The site on the dUMP-forming dCTP deaminase of Leptospira borgpetersenii serovar Hardjo-bovis posed a problem of mixed chemistry. Its hydrophobic side chains lay among acidic, basic and neutral polar groups, which pay for losing water unless they find another partner. An 82-residue helical minibinder faced this surface, mainly with its third and fourth helices. All structures and binding changes described here were computational predictions, not experimental observations.

Target sequence: MILTGKEIQKRIGKDIIITPYSEKQLNPNSYNLRLHEELLIYTELPLDMKKPNLTKKQIIPESGLLLKPGILYLGRTLEFTETHHLVPMLEGRSSIGRLGMLVHVTAGFGDVGFKGFWTLEISVIQPLIVYPGVEVCQIFYHTLEGQITEYTSGKYQANQGIQPSMLYQDFEK

Starting binder: GLRELSEEELKEFAEEFAQELIDEGATAEEIAQAVLDEMDGLTKRQRRILLDVAFIEAARAFMSADPEEGKRFSEKVNSLYR

The two are predicted to dock like this:
Amino acid sequence: MILTGKEIQKRIGKDIIITPYSEKQLNPNSYNLRLHEELLIYTELPLDMKKPNLTKKQIIPESGLLLKPGILYLGRTLEFTETHHLVPMLEGRSSIGRLGMLVHVTAGFGDVGFKGFWTLEISVIQPLIVYPGVEVCQIFYHTLEGQITEYTSGKYQANQGIQPSMLYQDFEK
Amino acid sequence: GLRELSEEELKEFAEEFAQELIDEGATAEEIAQAVLDEMDGLTKRQRRILLDVAFIEAARAFMSADPEEGKRFSEKVNSLYR
């Protein structure tokens, strides 16, 4: 089952924390999340699954930043989220997708108990000017059946910013 | 002053600042006012770092203890990102 926007609103401060929160960002079955000004870009190609791969920080100015095709930009949500008893999921928005901006290209399940900023995998099909604070994705919540195992010690739990890939840790033994 | 701090140092300051206010039992309004008072003379980027860290720490604590106050605090500070 997916929570309606009204149910999301009722659970704010209980099972659902979204900070900062605004009722204007509620949808019928989701909540829109905004793009933070920080981006990370991998600085050396090719990327290697077995290495941490170096990044550099780039700030999106209020006047806008031109994103280019062929480059992966790692962003984050402006909002911190914390979710209990529910599975949080992120999805892009159609208005954003119709400009050729792909946000969180692979749909994934957020773990119960995840808390932090969401890292966004951003690419563009055509050159596109982007701005900080734009509602580029949306979060929605599934109810669960059965015994819950919480996300308490994963690679990305309680992060304070954009998290690049940590896949290399799976090869360190 | 705060303006001379690196982004990392400012994040550390913001975390300690928020925790001290919470430990002293500051209200949401007192925390919001304290954050506003520290923003004077900062760049817009530095203000966002202070709000991002200090606000998140305080709002999480208040939402856990008093969800209605946490929501009001969150909405009040949300306007400061504008």

Each variant was made from the reference, the best design up to that point, and compared with it. Mutations always refer to the binder.

The first variant, M63R+S74A, changed M63 in helix 3, which lay against target I12, G13 and I17, and S74 in helix 4, which touched target Y21 and hydrogen-bonded to its backbone. The pair was predicted to weaken binding. The complex could not be modelled reliably, and although a charge beside two isoleucines may have been costly, neither mutation could be blamed alone.

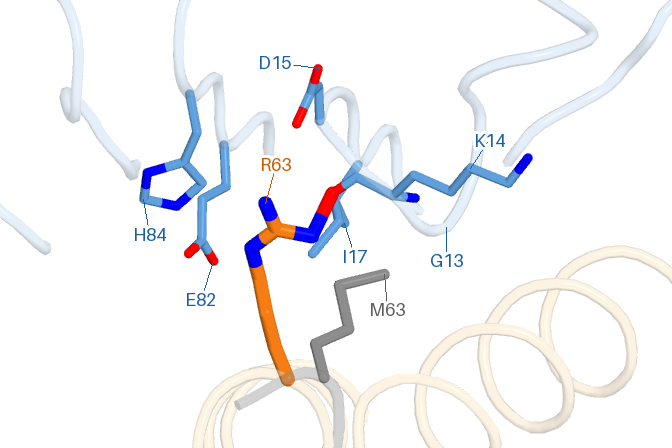
M63R near target G13, I17 and E82, with the old binder laid onto the new pose, the old side chain gray, the new one orange and target residues blue. Each close-up shows one of several predicted models, with close polar atoms joined by dashes; the text follows the consensus of the predictions, so the two can differ.

D52M replaced the helix 3 aspartate that formed a salt bridge with target R76. This variant was computed to be a worse binder than the reference. Its placement was uncertain, but methionine cannot pair with arginine as a carboxylate does, which probably contributed.

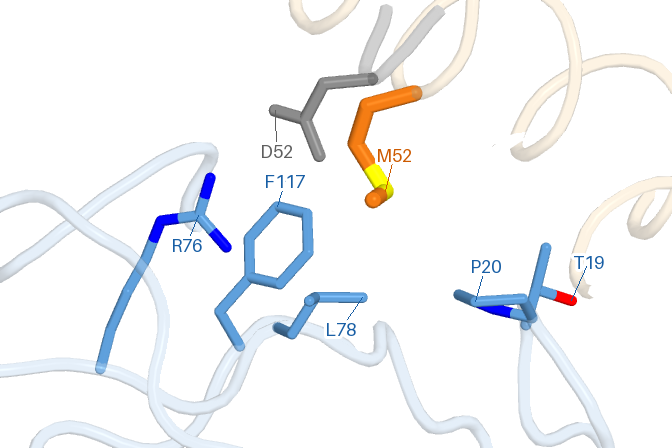
D52M with target R76, L78 and F117.

S74M exchanged the serine bonded to the backbone of target Y21 for a long, nonpolar side chain. By the model's reckoning, it was a weaker binder than the reference. No dependable arrangement emerged; methionine may have been too large for a position so near the target's main chain.

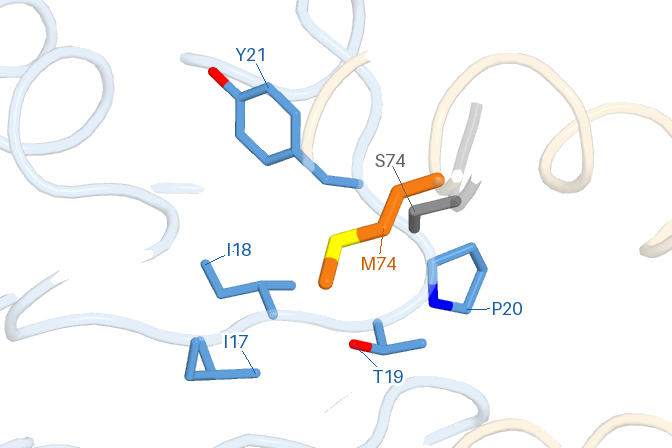
S74M beside the target stretch from I17 to Y21.

D52P+Y81E removed both the partner of target R76 and a helix 4 ring that rested on target P20 and L78. The variant was predicted to engage the target less strongly than the reference did. There was no trustworthy complex to inspect, and a lost salt bridge, a proline within a helix and a charge facing hydrophobic residues were all plausible causes.

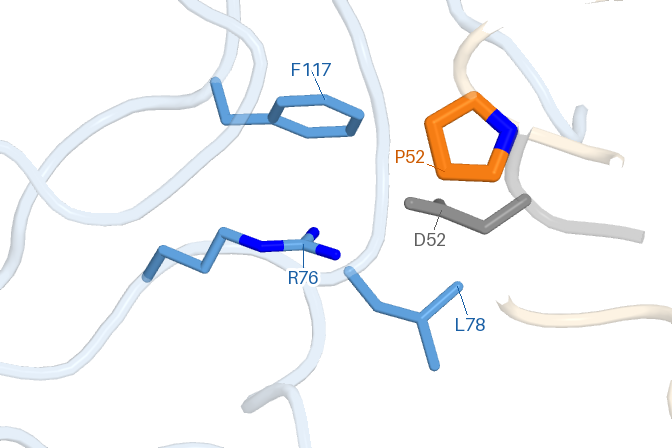
D52P with target R76, L78 and F117.

S74A, now on its own, took away the hydroxyl of the serine next to target Y21. It had essentially no effect on predicted binding and was not kept. A74 touched target T19 and made a backbone-to-backbone hydrogen bond with target Y21, suggesting that the hydroxyl was dispensable if the residue stayed small. This also pointed to M63R as the likelier liability in the first variant.

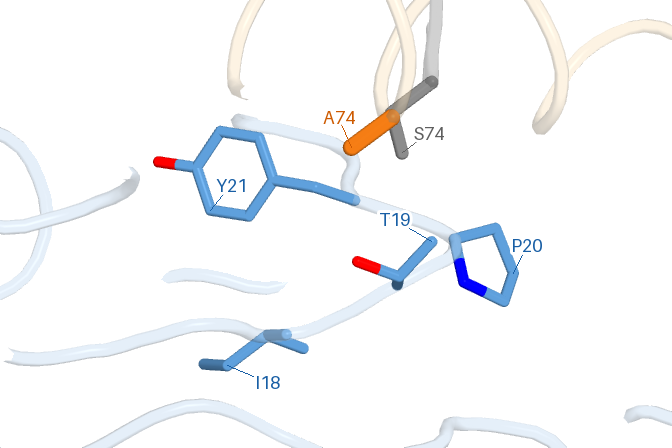
S74A with target I18, T19, P20 and Y21.

S74F put an aromatic ring at the same contact with target Y21. The model rated it a worse binder than the reference and could not place it with confidence. Taken with methionine and alanine, the result implied that space here was limited.

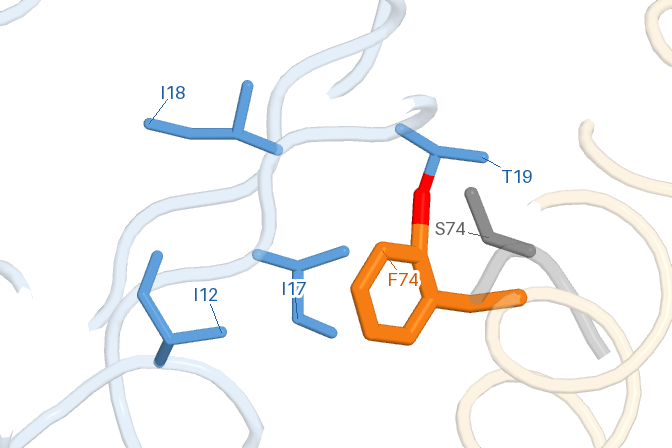
S74F near target I12, I17, I18 and T19, with the old binder laid onto the new pose.

F55R changed a helix 3 phenylalanine that had no steady contact with the target. By the model's reckoning, the variant bound more weakly than the reference. Without a reliable structure the cause stayed open, though a long, charged side chain may have been hard to accommodate.

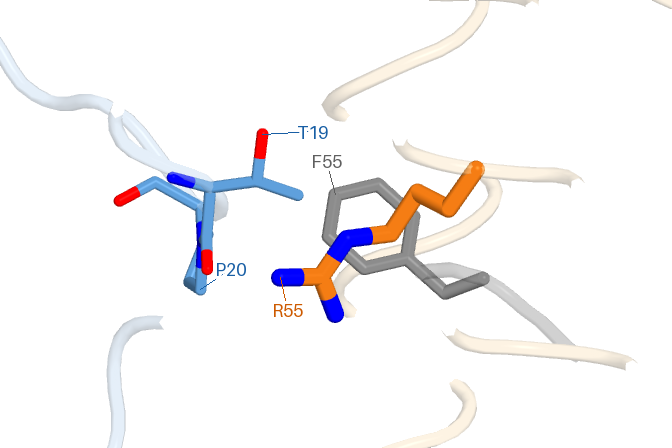
F55R with target T19 and P20.

N78D altered a helix 4 asparagine that touched target P20 and hydrogen-bonded to target R34. The variant was computed to engage the target less strongly than the reference did, and its position was unresolved. Aspartate would ordinarily suit a neighbouring arginine, so the known contacts did not explain the loss.

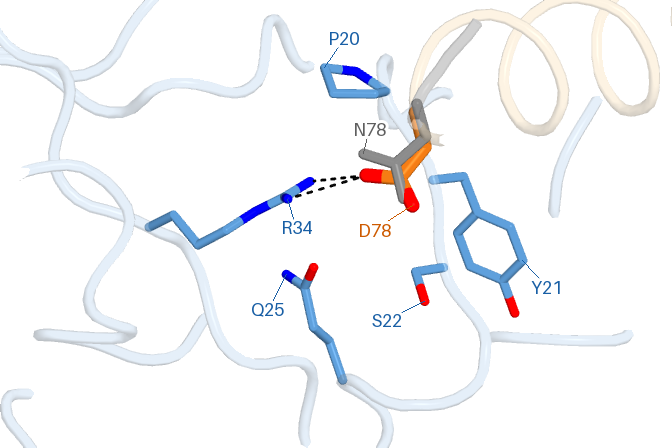
N78D with target P20, Y21 and R34.

P67S replaced the helix 4 proline that sat against target G13. It was predicted to weaken binding, and no convincing complex resulted. The rigid proline may have helped to set the local shape of the binder.

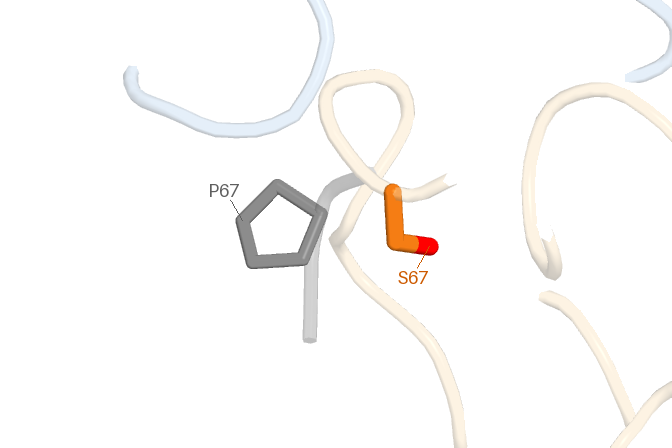
P67S, with the old binder laid onto the new pose and no target residue close enough to draw.

F55N put a small amide in place of the phenylalanine that lacked a steady target partner. This variant was predicted to be a better binder and replaced the starting design as the reference. N55 settled against target T19 and P20, and binder K71 reached target Y21, although binder R60 lost its salt bridge with target E82. A compact, neutral polar residue probably fitted beside the threonine more easily than phenylalanine or arginine had.

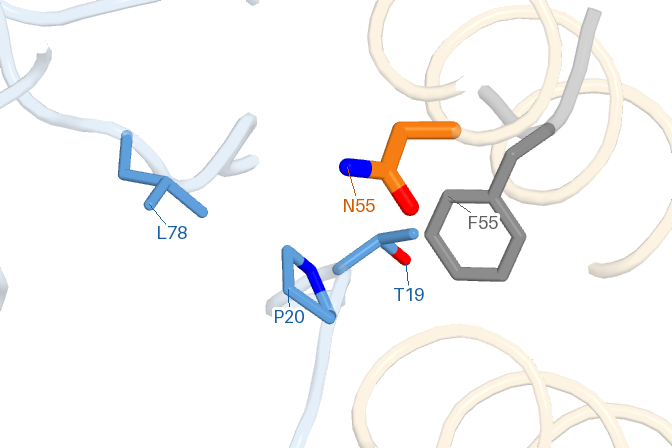
F55N with target T19, P20 and L78.

K44R+E75Y changed a helix 3 lysine paired with target E62 and a helix 4 glutamate that touched target Y21 near the like charge of target E23. By the model's reckoning, it was about as good a binder as the reference, and neither mutation was kept. R44 preserved the salt bridge and Y75 the contact with target Y21. The repulsion disappeared, but so did the contact of binder K71 with that tyrosine, so small gains and losses may have cancelled.

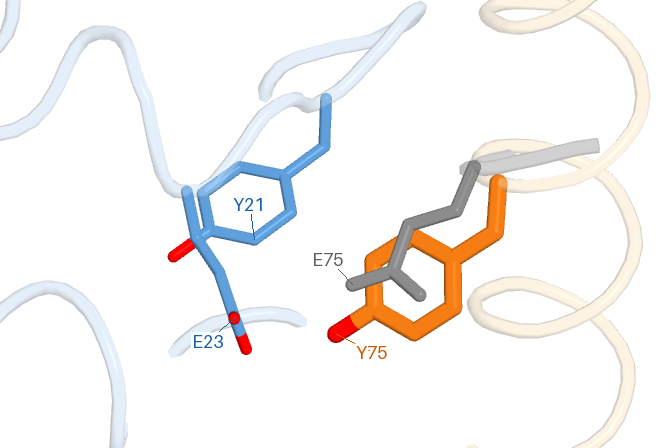
E75Y with target Y21 and E23.

N78D was tried again with F55N present, where the asparagine touched target P20 and Y21 and hydrogen-bonded to target R34. The variant was predicted to engage the target more strongly than the reference did, and it was carried forward. D78 kept both packing contacts and formed a salt bridge with target R34, while binder R82 gained hydrogen bonds to target S22 and Q25 despite approaching that same arginine. These polar links probably supplied the gain. Since the mutation had fared worse in the starting design, N55 may have seated the binder so that the charge could be used.

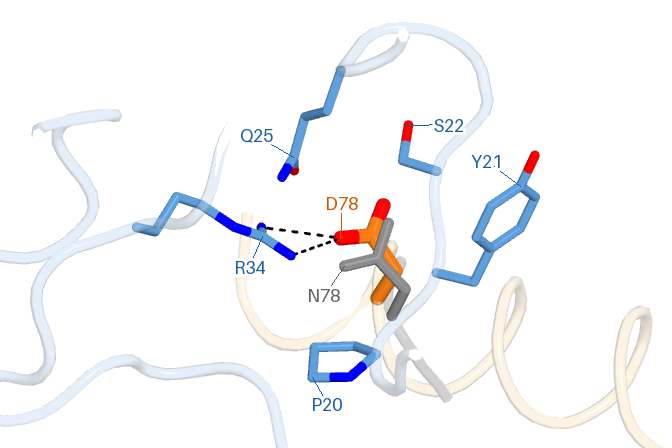
N78D with target P20, Y21, S22, Q25 and R34.

D52E lengthened the aspartate that, in this reference, touched and hydrogen-bonded to target H36 as well as pairing with target R76. It weakened predicted binding. E52 kept the salt bridge but lost the histidine, and binder E7 in helix 1 lost its bridge to target K57. Charge alone was apparently not enough, and the extra methylene probably misplaced the carboxylate.

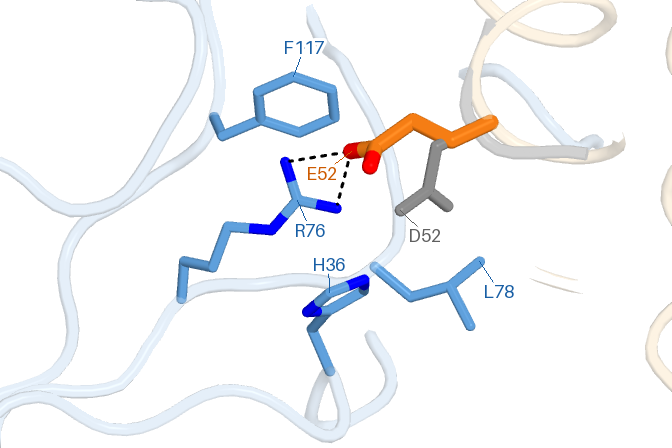
D52E with target H36, R76, L78 and F117.

E29D+S74A combined a helix 2 position that had no steady target contact with the serine, now hydrogen-bonded to target T19 and the backbone of target Y21. The variant was computed to be a slightly better binder and became the reference. D29 also had no lasting partner, whereas A74 lay against target T19 and bonded to target Y21 through its backbone. Binder V77 gained target P20 and binder R48 gained target H36 and L78, while a few other contacts lapsed. Closer packing around alanine was plausible, but the small gain could not be assigned to either mutation.

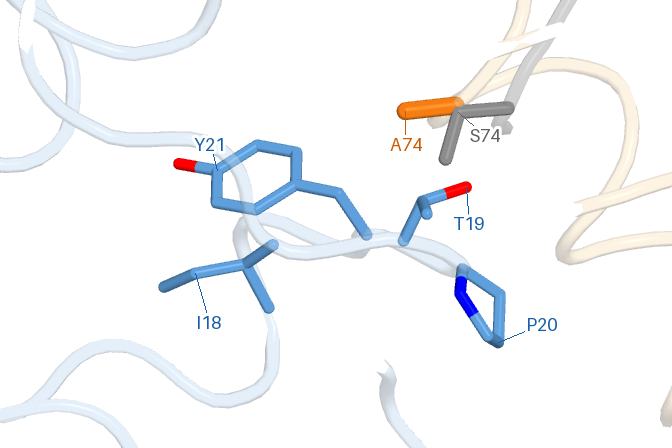
S74A beside the target stretch from I18 to Y21.

D52E was repeated on this reference, where the aspartate still linked target H36 and R76. By the model's reckoning, it was a far weaker binder. E52 held target R76 and touched target F117, but the histidine bond again vanished, and binder R48 came away from target H36, E37 and L78. New salt bridges elsewhere did not compensate, reinforcing the inference that side-chain length mattered here.

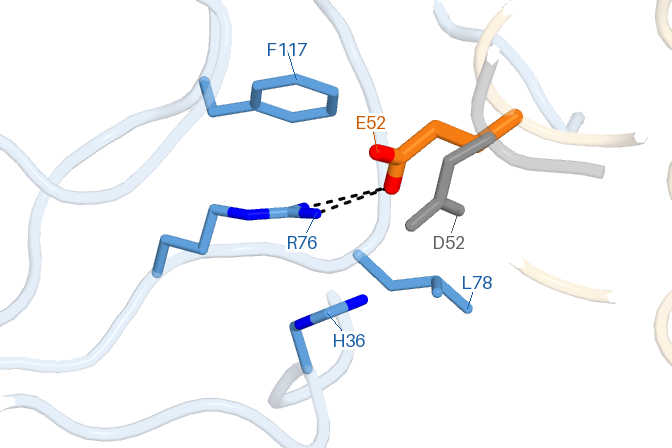
D52E among target H36, R76, L78 and F117.

N55M+P67Y replaced the asparagine, by now hydrogen-bonded to both the side chain and backbone of target T19, and the proline, which only grazed target G13. The variant was predicted to engage the target far less strongly than the reference did. M55 touched target T19, P20 and F117, and Y67 touched target G13 and K14. The added packing may have failed to repay the lost hydrogen bonds, but removing the proline, already unfavorable in P67S, could also have been responsible.

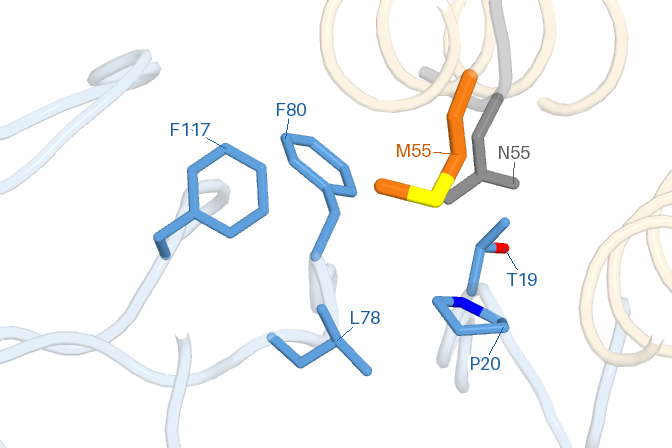
N55M with target T19, P20 and F117.

V35I enlarged a helix 2 residue with no steady target contact. It left predicted binding about the same and was not adopted. I35 likewise stayed out of the interface, and the contacts gained and lost elsewhere seemed to balance.

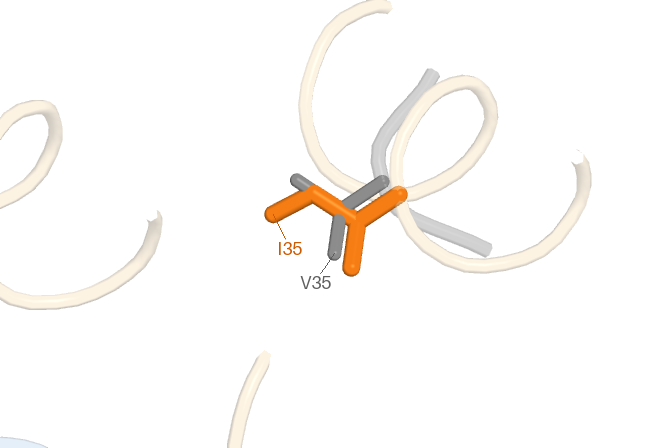
V35I, with no target residue close enough to draw.

L36A shortened the next residue in helix 2, which also had no regular partner on the target. The model made it a worse binder than the reference. A36 gained no contact, while binder E7, R48 and E75 lost links to target K57, H36 and Y21, respectively. The effect was presumably indirect, perhaps through poorer support of the binding helices.

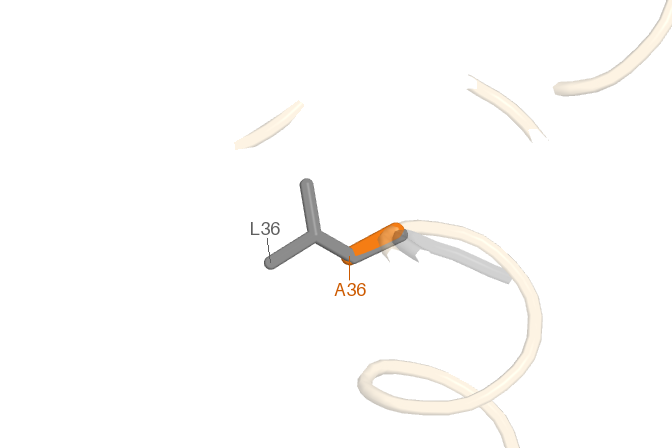
L36A, with no target residue near enough to be shown.

M63Y+R82N changed the methionine, now lying against target I17 and E82, and the binder's terminal arginine, which hydrogen-bonded to target S22 and Q25. By the model's reckoning, this was a far weaker binder than the reference. Y63 touched target G13 and I17, N82 had no lasting contact, and binder N55 lost its bond to the backbone of target T19. The bulkier ring, the missing arginine or both could have caused the drop.

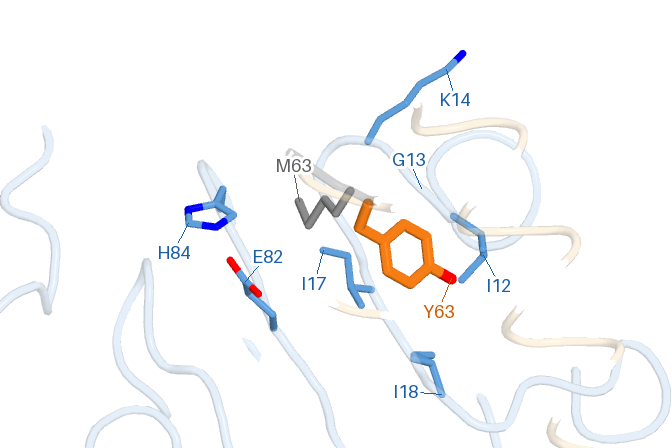
M63Y with target G13, I17 and E82.

The best design overall carried E29D+F55N+S74A+N78D. It was predicted to bind far better than the starting design, with moderate confidence in the modelled interface.

Final binder: GLRELSEEELKEFAEEFAQELIDEGATADEIAQAVLDEMDGLTKRQRRILLDVANIEAARAFMSADPEEGKRFAEKVDSLYR

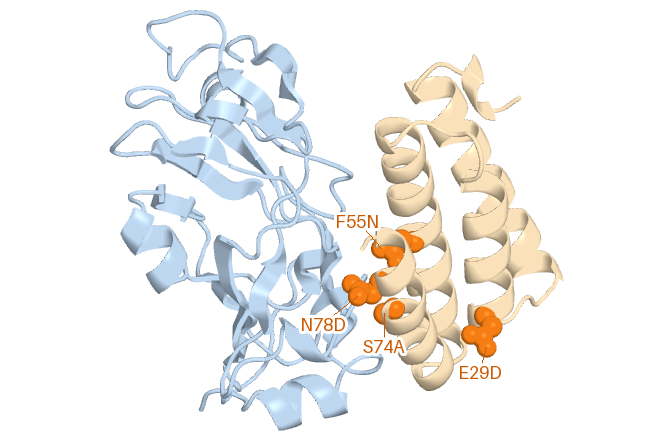
The whole final complex, with the target pale blue, the binder pale orange and the side chains that differ from the start as orange spheres.

The predictions favored compact side chains along the target's T19 to Y21 stretch and closely matched acids at its R34 and R76. On binder helix 3, that meant aspartate at 52, able to reach both target H36 and R76, and asparagine at 55 to hydrogen-bond with target T19. On helix 4, it meant alanine or serine at 74 and, once N55 was present, aspartate at 78 opposite target R34. Binder I56, M63 and Y81 supplied hydrophobic contact, E7 and R45 formed salt bridges, and R82 added hydrogen bonds, although none of these was tested alone.

The predictions disfavored bulk at binder position 74, arginine at 55, serine in place of P67, trimming L36, and every replacement tried for D52, even glutamate. Extra contacts did not reliably improve predicted binding, and a mutation rejected in one background could be favored after another part of the interface had changed.